# Side-chain choices in a minibinder against putative nuclease p44

A phenylalanine on a loop, just past the end of a β-strand, is the landmark of this site on the bacterial putative nuclease p44. The starting design laid a 93-residue, three-helix minibinder across it.

Target sequence: MREKVIERKLRELVKAKGGLALKFTSPGTAGVPDRIVFAPDGQVFFVELKAPGKTMTPRQLKTSMVLEGLGHKVRVIDSMEKVKAFVDEICSA

Starting binder: GENEELKEFLKNQREDFKENLELFLEWAAEQAKKTGNYEGVLKFIKLQLVKLEKSKKKFKKASKFKYLMLKLIVELFKQAIKEFKEIMKEEKQ

All structures and binding outcomes here were computed, and none came from an assay. A script chose the substitutions, making each variant from the best design so far, called the baseline.

## p.Asn20Asp/p.Phe77Lys

The p.Asn20Asp/p.Phe77Lys binder was predicted to grip the target far less tightly. Originally, Asn20 in helix 1 touched target Leu22 and hydrogen-bonded to the target's Lys23 backbone, while Phe77 in helix 3 met target Phe38. The variant could not be placed reliably. Burying new charges may have been costly, but neither substitution could be blamed alone.

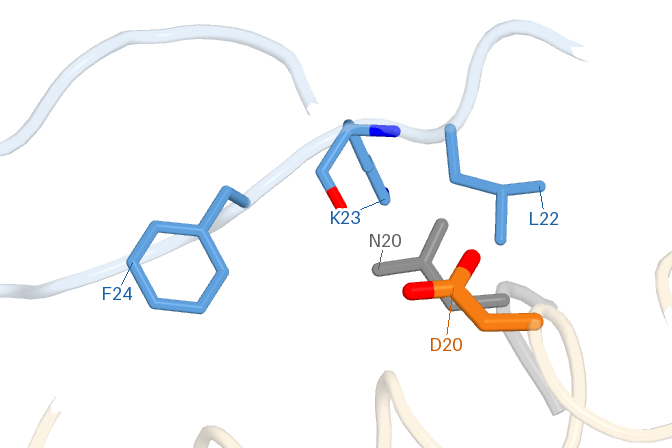
The p.Asn20Asp site, with the old side chain gray, the new one orange, and target Leu22, Lys23 and Phe24 blue. The close-ups each come from a single predicted structure, whose polar contacts are dashed; the text goes by what most predictions agree on, which may be fewer bonds.

## p.Lys66Met

Under p.Lys66Met, predicted binding was better. Lys66 in helix 3 had touched target Val32 and hydrogen-bonded to target Thr63. Methionine gave up that bond but nestled among the target's Val32, Pro33, Phe46, Thr63 and Leu67. A flexible, uncharged chain probably suited this mostly greasy patch. This variant became the baseline.

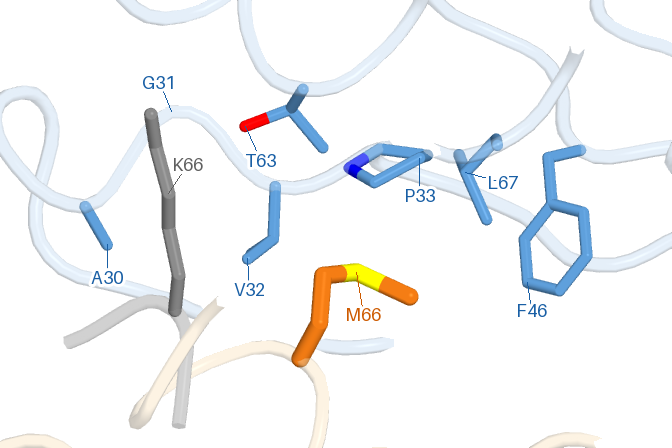
The p.Lys66Met site among target Val32, Pro33, Phe46, Thr63 and Leu67.

## p.Phe44Leu/p.Ile73Leu

Computed affinity following p.Phe44Leu/p.Ile73Leu stayed near the baseline's. In helix 2, Phe44 had rested against target Gly42, whereas leucine only grazed target Asp41. In helix 3, Leu73 preserved isoleucine's nonpolar contacts with target Phe24 and Ile36. Neither substitution was kept.

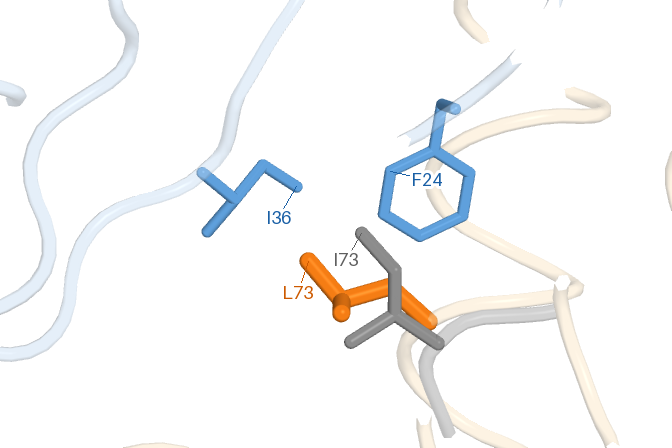
The p.Ile73Leu site beside target Phe24 and Ile36.

## p.Phe9Pro/p.Met66Tyr

The p.Phe9Pro/p.Met66Tyr form gripped less tightly in the model and was dropped. Proline lost Phe9's contacts with target Ser26 and Pro27, tyrosine lost Met66's with target Pro33 and Phe46, and the binder shifted. Proline may have distorted helix 1, the rigid tyrosine may have fitted poorly, or both.

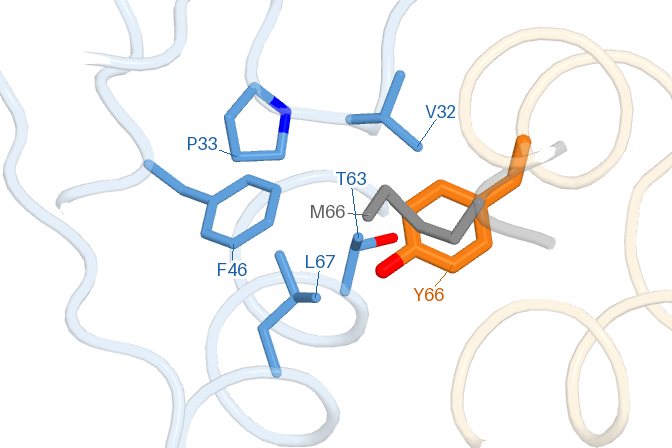
The p.Met66Tyr site among target Val32, Pro33, Phe46, Thr63 and Leu67.

## p.Glu5Ile

Under p.Glu5Ile, predicted binding was essentially unaffected, so the baseline stood. Near the start of helix 1, glutamate's hydrogen bond to target Thr29 gave way to a nonpolar contact with target Pro27, apparently an even trade.

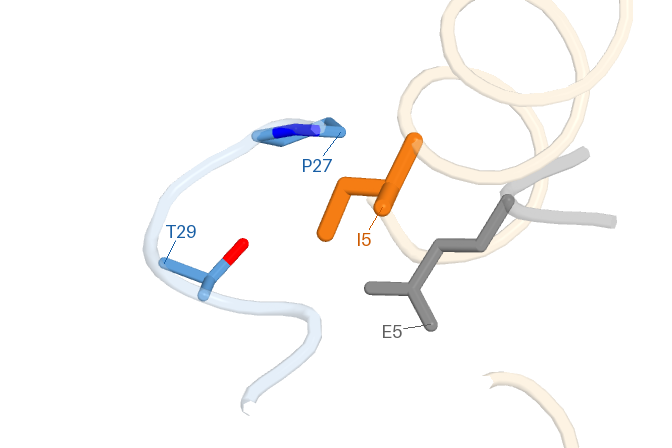
The p.Glu5Ile site near target Pro27 and Thr29.

## p.Glu30Arg

Modelled affinity following p.Glu30Arg was roughly maintained. Glu30 in helix 1 had only brushed target Lys15, and arginine similarly skimmed target Gly18 and Gly19. Such marginal contact may explain why reversing the charge mattered little. Glutamate stayed.

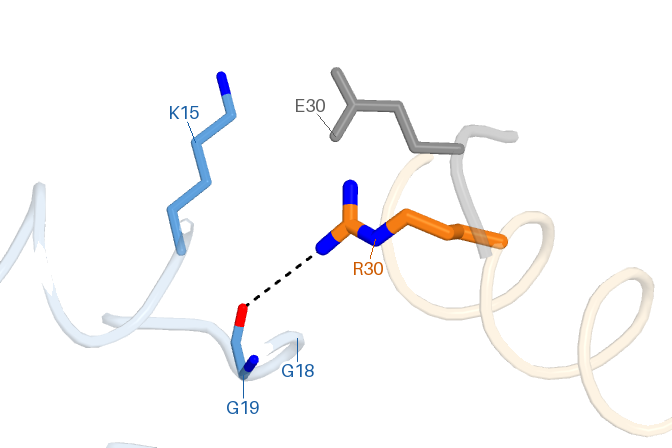
The p.Glu30Arg site near target Lys15, Gly18 and Gly19.

## p.Glu5Asp

The p.Glu5Asp form was predicted to grip about as tightly as the baseline and was not adopted. The shorter acid still hydrogen-bonded to target Thr29 and also touched target Pro27, again suggesting a tolerant position.

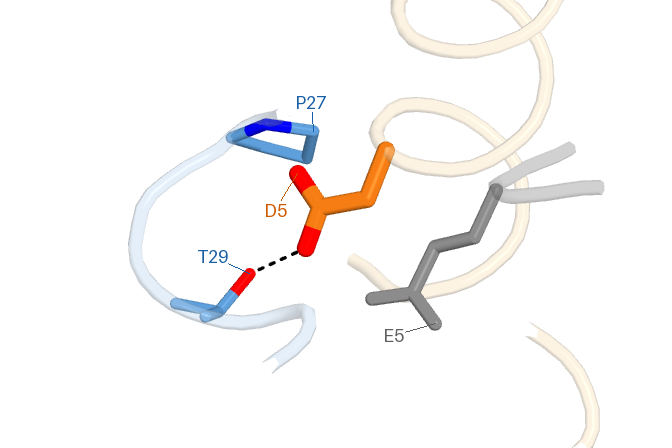
The p.Glu5Asp site beside target Pro27 and Thr29.

## p.Phe9Tyr

Under p.Phe9Tyr, computed binding hardly changed. Either ring lay against target Ser26 and Pro27, and the added hydroxyl found no evident hydrogen-bond partner on the target. The baseline kept phenylalanine.

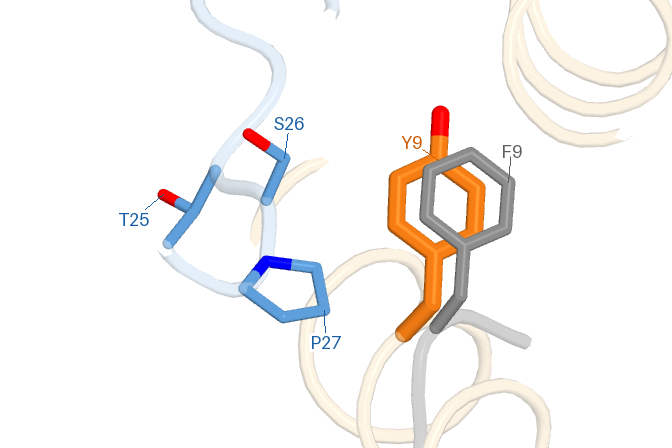
The p.Phe9Tyr site beside target Thr25, Ser26 and Pro27.

## p.Asn20Asp

Predicted affinity following p.Asn20Asp alone decreased, so asparagine stayed. Aspartate retained the hydrogen bond to the target's Lys23 backbone and added one to its Phe24 backbone, but binder Asn12 and Asp16 let go of target Thr25. A new negative charge one turn from binder Asp16 may have unsettled this stretch. The earlier pair's larger drop hinted that p.Phe77Lys also did harm, although the baselines differed.

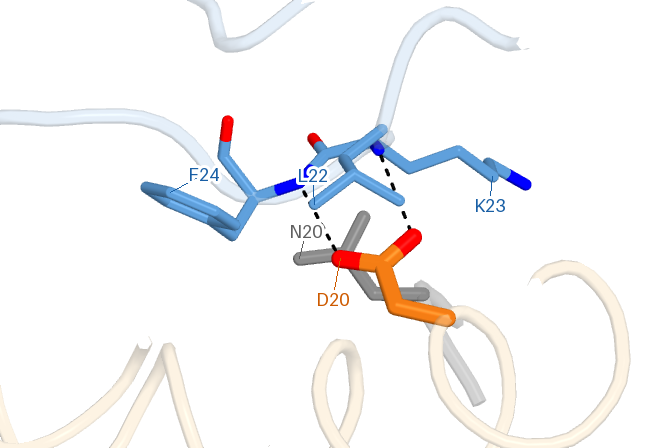
The p.Asn20Asp site beside target Leu22, Lys23 and Phe24.

## p.Lys51Glu/p.Phe65Ile

The p.Lys51Glu/p.Phe65Ile binder was expected to grip about as tightly as the baseline. In helix 2, glutamate lost Lys51's faint contact with target Gly42. In helix 3, isoleucine retained Phe65's contact with target Ala30 and reached target Val32, so a ring seemed unnecessary there. Neither was carried forward.

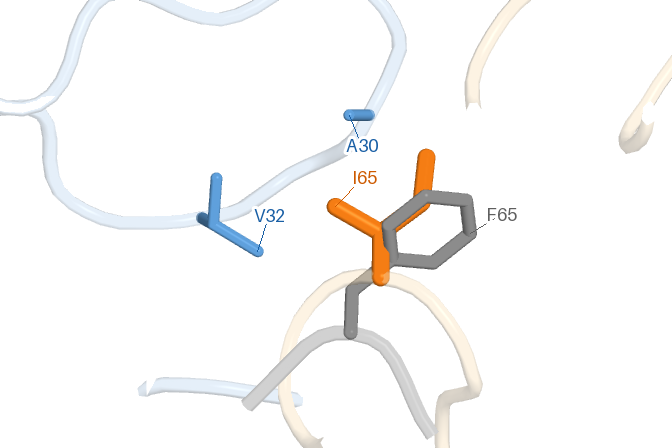
The p.Phe65Ile site beside target Ala30 and Val32.

## p.Phe24His

Under p.Phe24His, predicted binding was far worse. The binder's own Phe24, in helix 1, had leaned on target Leu20, and with histidine no dependable arrangement emerged. A polar ring plausibly suited this hydrophobic spot poorly, though no reliable contacts could confirm that. The variant was discarded.

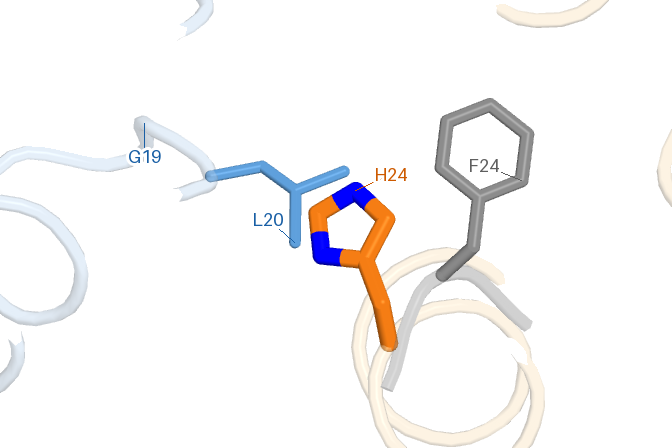
The p.Phe24His variant laid onto the earlier design's pose, near target Gly19 and Leu20.

## p.Trp27Leu

Computed affinity following p.Trp27Leu fell below the baseline's. Trp27 in helix 1 had covered target Gly19 and Leu20 and hydrogen-bonded to the backbone of target Gly18 and Gly19. Leucine touched only target Gly18, and the binder moved. Both the indole's breadth and its NH probably mattered, and tryptophan stayed.

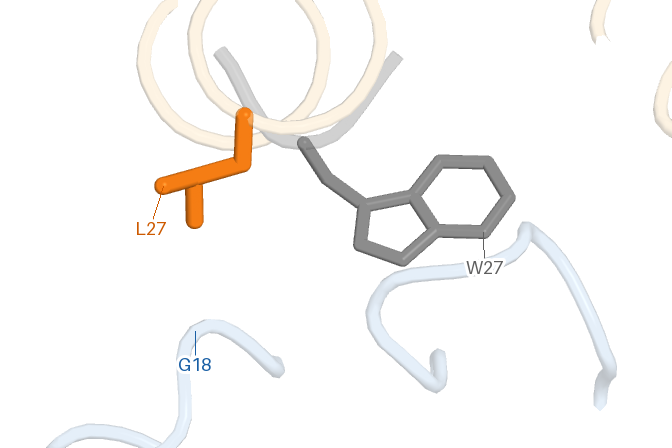
The p.Trp27Leu site near target Gly18, with the old binder laid onto the new pose.

## p.Trp27Thr/p.Met69Ile

The p.Trp27Thr/p.Met69Ile form gripped far less tightly in the model and was rejected. Thr27, like leucine, reached only target Gly18, and the binder again shifted. In helix 3, Ile69 kept methionine's contacts with target Phe24 and Val32 but lost target Ile36. Removing the indole likely contributed, but each substitution's share was unresolved.

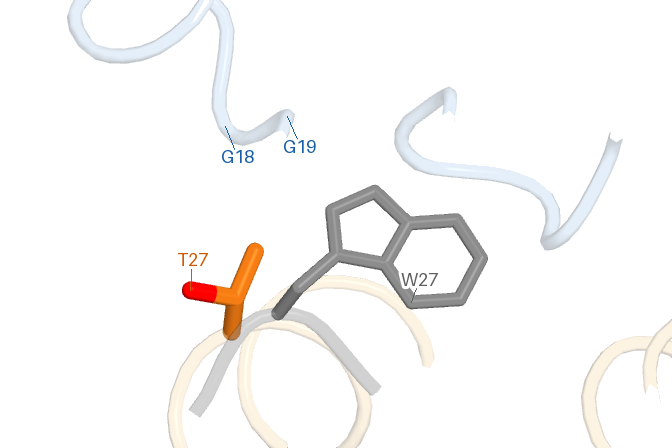
The p.Trp27Thr site near target Gly18 and Gly19, with the old binder laid onto the new pose.

## p.Gln13Ala

Under p.Gln13Ala, modelled binding was largely unaffected, and glutamine stayed. Alanine removed a hydrogen bond from helix 1 to the target's Thr25 backbone. Either that bond was worth little, or new contacts elsewhere, such as binder Phe44 against target Phe38, compensated.

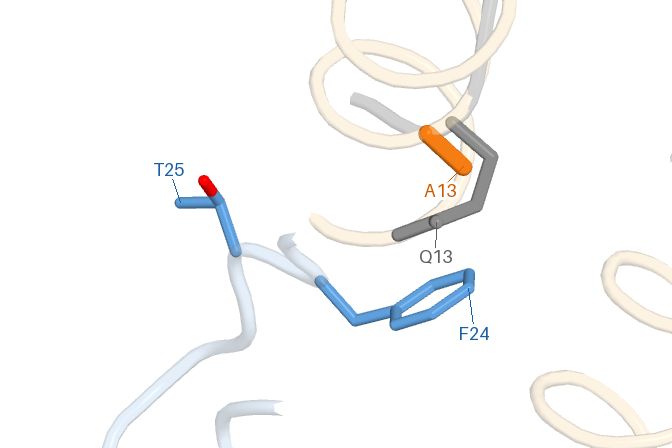
The p.Gln13Ala site near target Phe24 and Thr25.

## p.Asn12His

Predicted affinity following p.Asn12His held about level. Both polar side chains rested against target Thr25 from helix 1, so the ring apparently added little. The baseline remained.

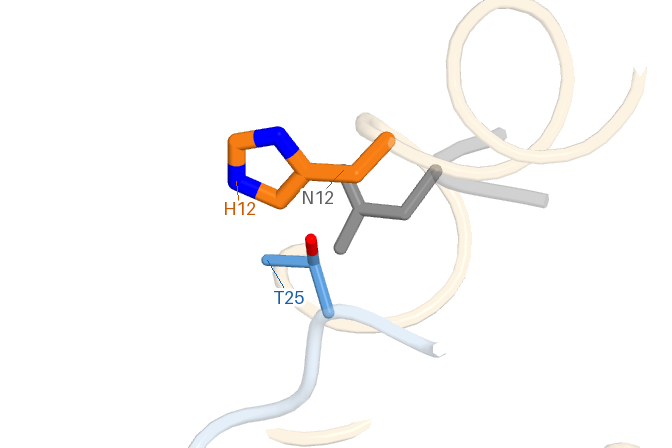
The p.Asn12His site beside target Thr25.

## p.Asn20Ser/p.Phe44Arg

The p.Asn20Ser/p.Phe44Arg binder was computed to grip about as tightly as the baseline. Ser20 still touched target Leu22 but lost the hydrogen bond to the target's Lys23 backbone. Arg44 exchanged phenylalanine's contact with target Gly42 for a hydrogen bond to the target's Asp41 backbone. Loss and gain may have cancelled, and neither substitution was kept.

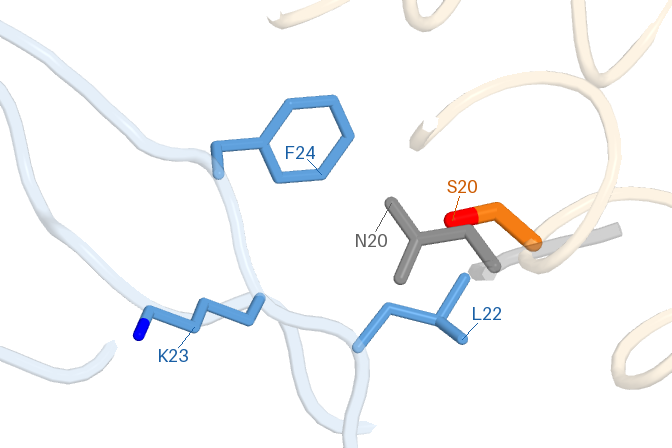
The p.Asn20Ser site beside target Leu22, Lys23 and Phe24.

## p.Leu23Glu/p.Phe24Leu

Under p.Leu23Glu/p.Phe24Leu, predicted binding was far better, and both joined Met66 in the baseline. Leu23 in helix 1 had scarcely reached target Leu20, whereas glutamate lay against target Arg11 and Leu22 and formed a salt bridge with target Lys15. Binder Leu24 preserved the nonpolar contact with target Leu20. Nearby, binder Asp16 traded its hydrogen bonds to target Thr25 for a salt bridge with target Lys23.

Matching these positive target side chains with acids was a plausible explanation, but neither substitution was tried alone, so the smaller leucine may also have helped.

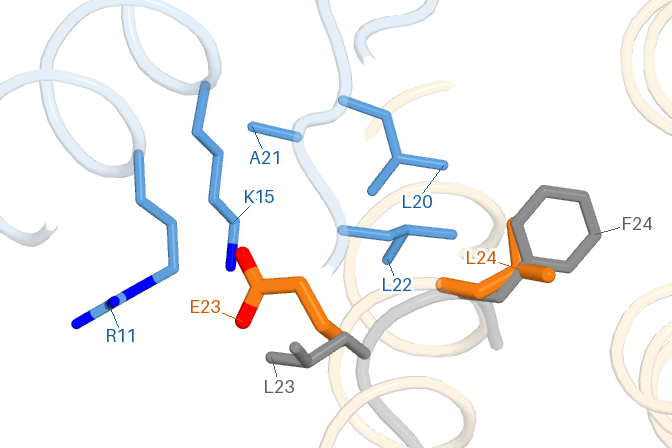
The p.Leu23Glu/p.Phe24Leu sites beside target Arg11, Lys15, Leu20 and Leu22.

## p.Glu26Gln

Modelled affinity following p.Glu26Gln was about maintained. Glu26 in helix 1 had formed a salt bridge with target Lys15, which the neutral amide merely brushed. Binder Glu23 may have made that bridge redundant. Glutamate was retained.

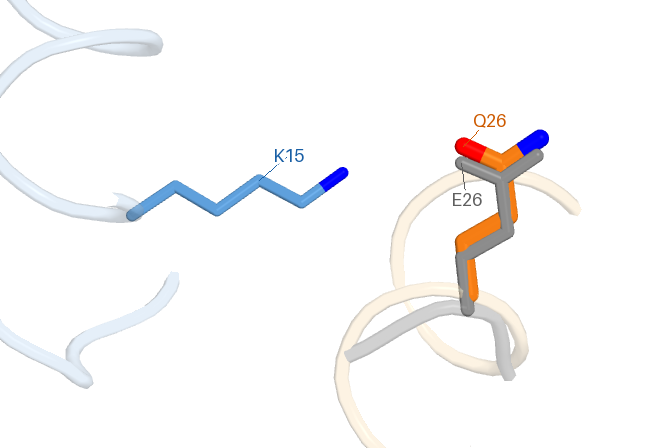
The p.Glu26Gln site near target Lys15.

## p.Asp16Phe

The p.Asp16Phe form was predicted to grip more tightly and became the baseline. Phenylalanine in helix 1 gave up aspartate's salt bridge with target Lys23 but spread across the target's Lys23, Phe24, Thr25 and Ser26. Binder Gln13 gained hydrogen bonds to target Ser26 and the target's Pro27 backbone, while binder Phe9 moved from those residues to target Gly28. Broader coverage of the loop probably outweighed the lost charge pair.

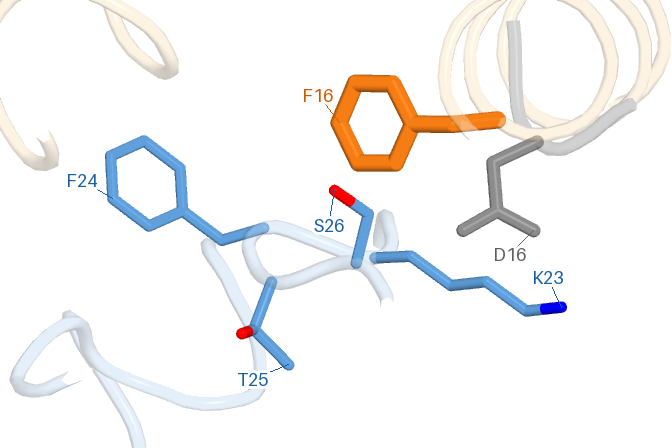
The p.Asp16Phe site beside target Lys23, Phe24, Thr25 and Ser26.

## What this target wants from a binder

The best design carried p.Asp16Phe/p.Leu23Glu/p.Phe24Leu/p.Lys66Met. It was predicted to bind far better than the start, with a confidently modelled interface.

Final binder: GENEELKEFLKNQREFFKENLEELLEWAAEQAKKTGNYEGVLKFIKLQLVKLEKSKKKFKKASKFMYLMLKLIVELFKQAIKEFKEIMKEEKQ

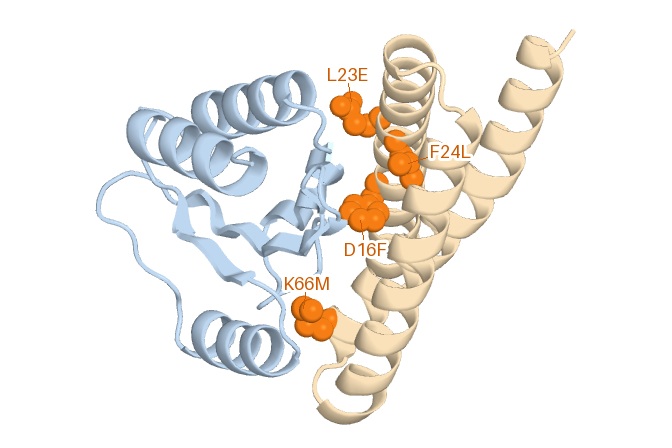
The whole final complex, with the target pale blue, the binder pale orange, and side chains that differ from the start as orange spheres.

Along binder helix 1, the predictions favored an aromatic ring at position 16 over the target loop, a neutral polar residue at 20, and tryptophan at 27 against target Gly18 to Leu20. They also favored an acid at binder position 23, facing target Lys15, paired with leucine at 24.

On helix 3, they favored flexible, nonpolar methionine at 66. In the final model it joined binder Met69, Leu70 and Ile73 around the landmark, target Phe24, while binder Phe77 covered target Leu22 and Phe38. Binder positions 5, 12, 13, 26 and 30 tolerated the substitutions tried.

The predictions argued against aspartate at binder position 20, histidine at 24, a smaller side chain at 27 and lysine at 66. Binder Pro9, Tyr66, Ile69 and Lys77 were also suspect, though each appeared only alongside another substitution.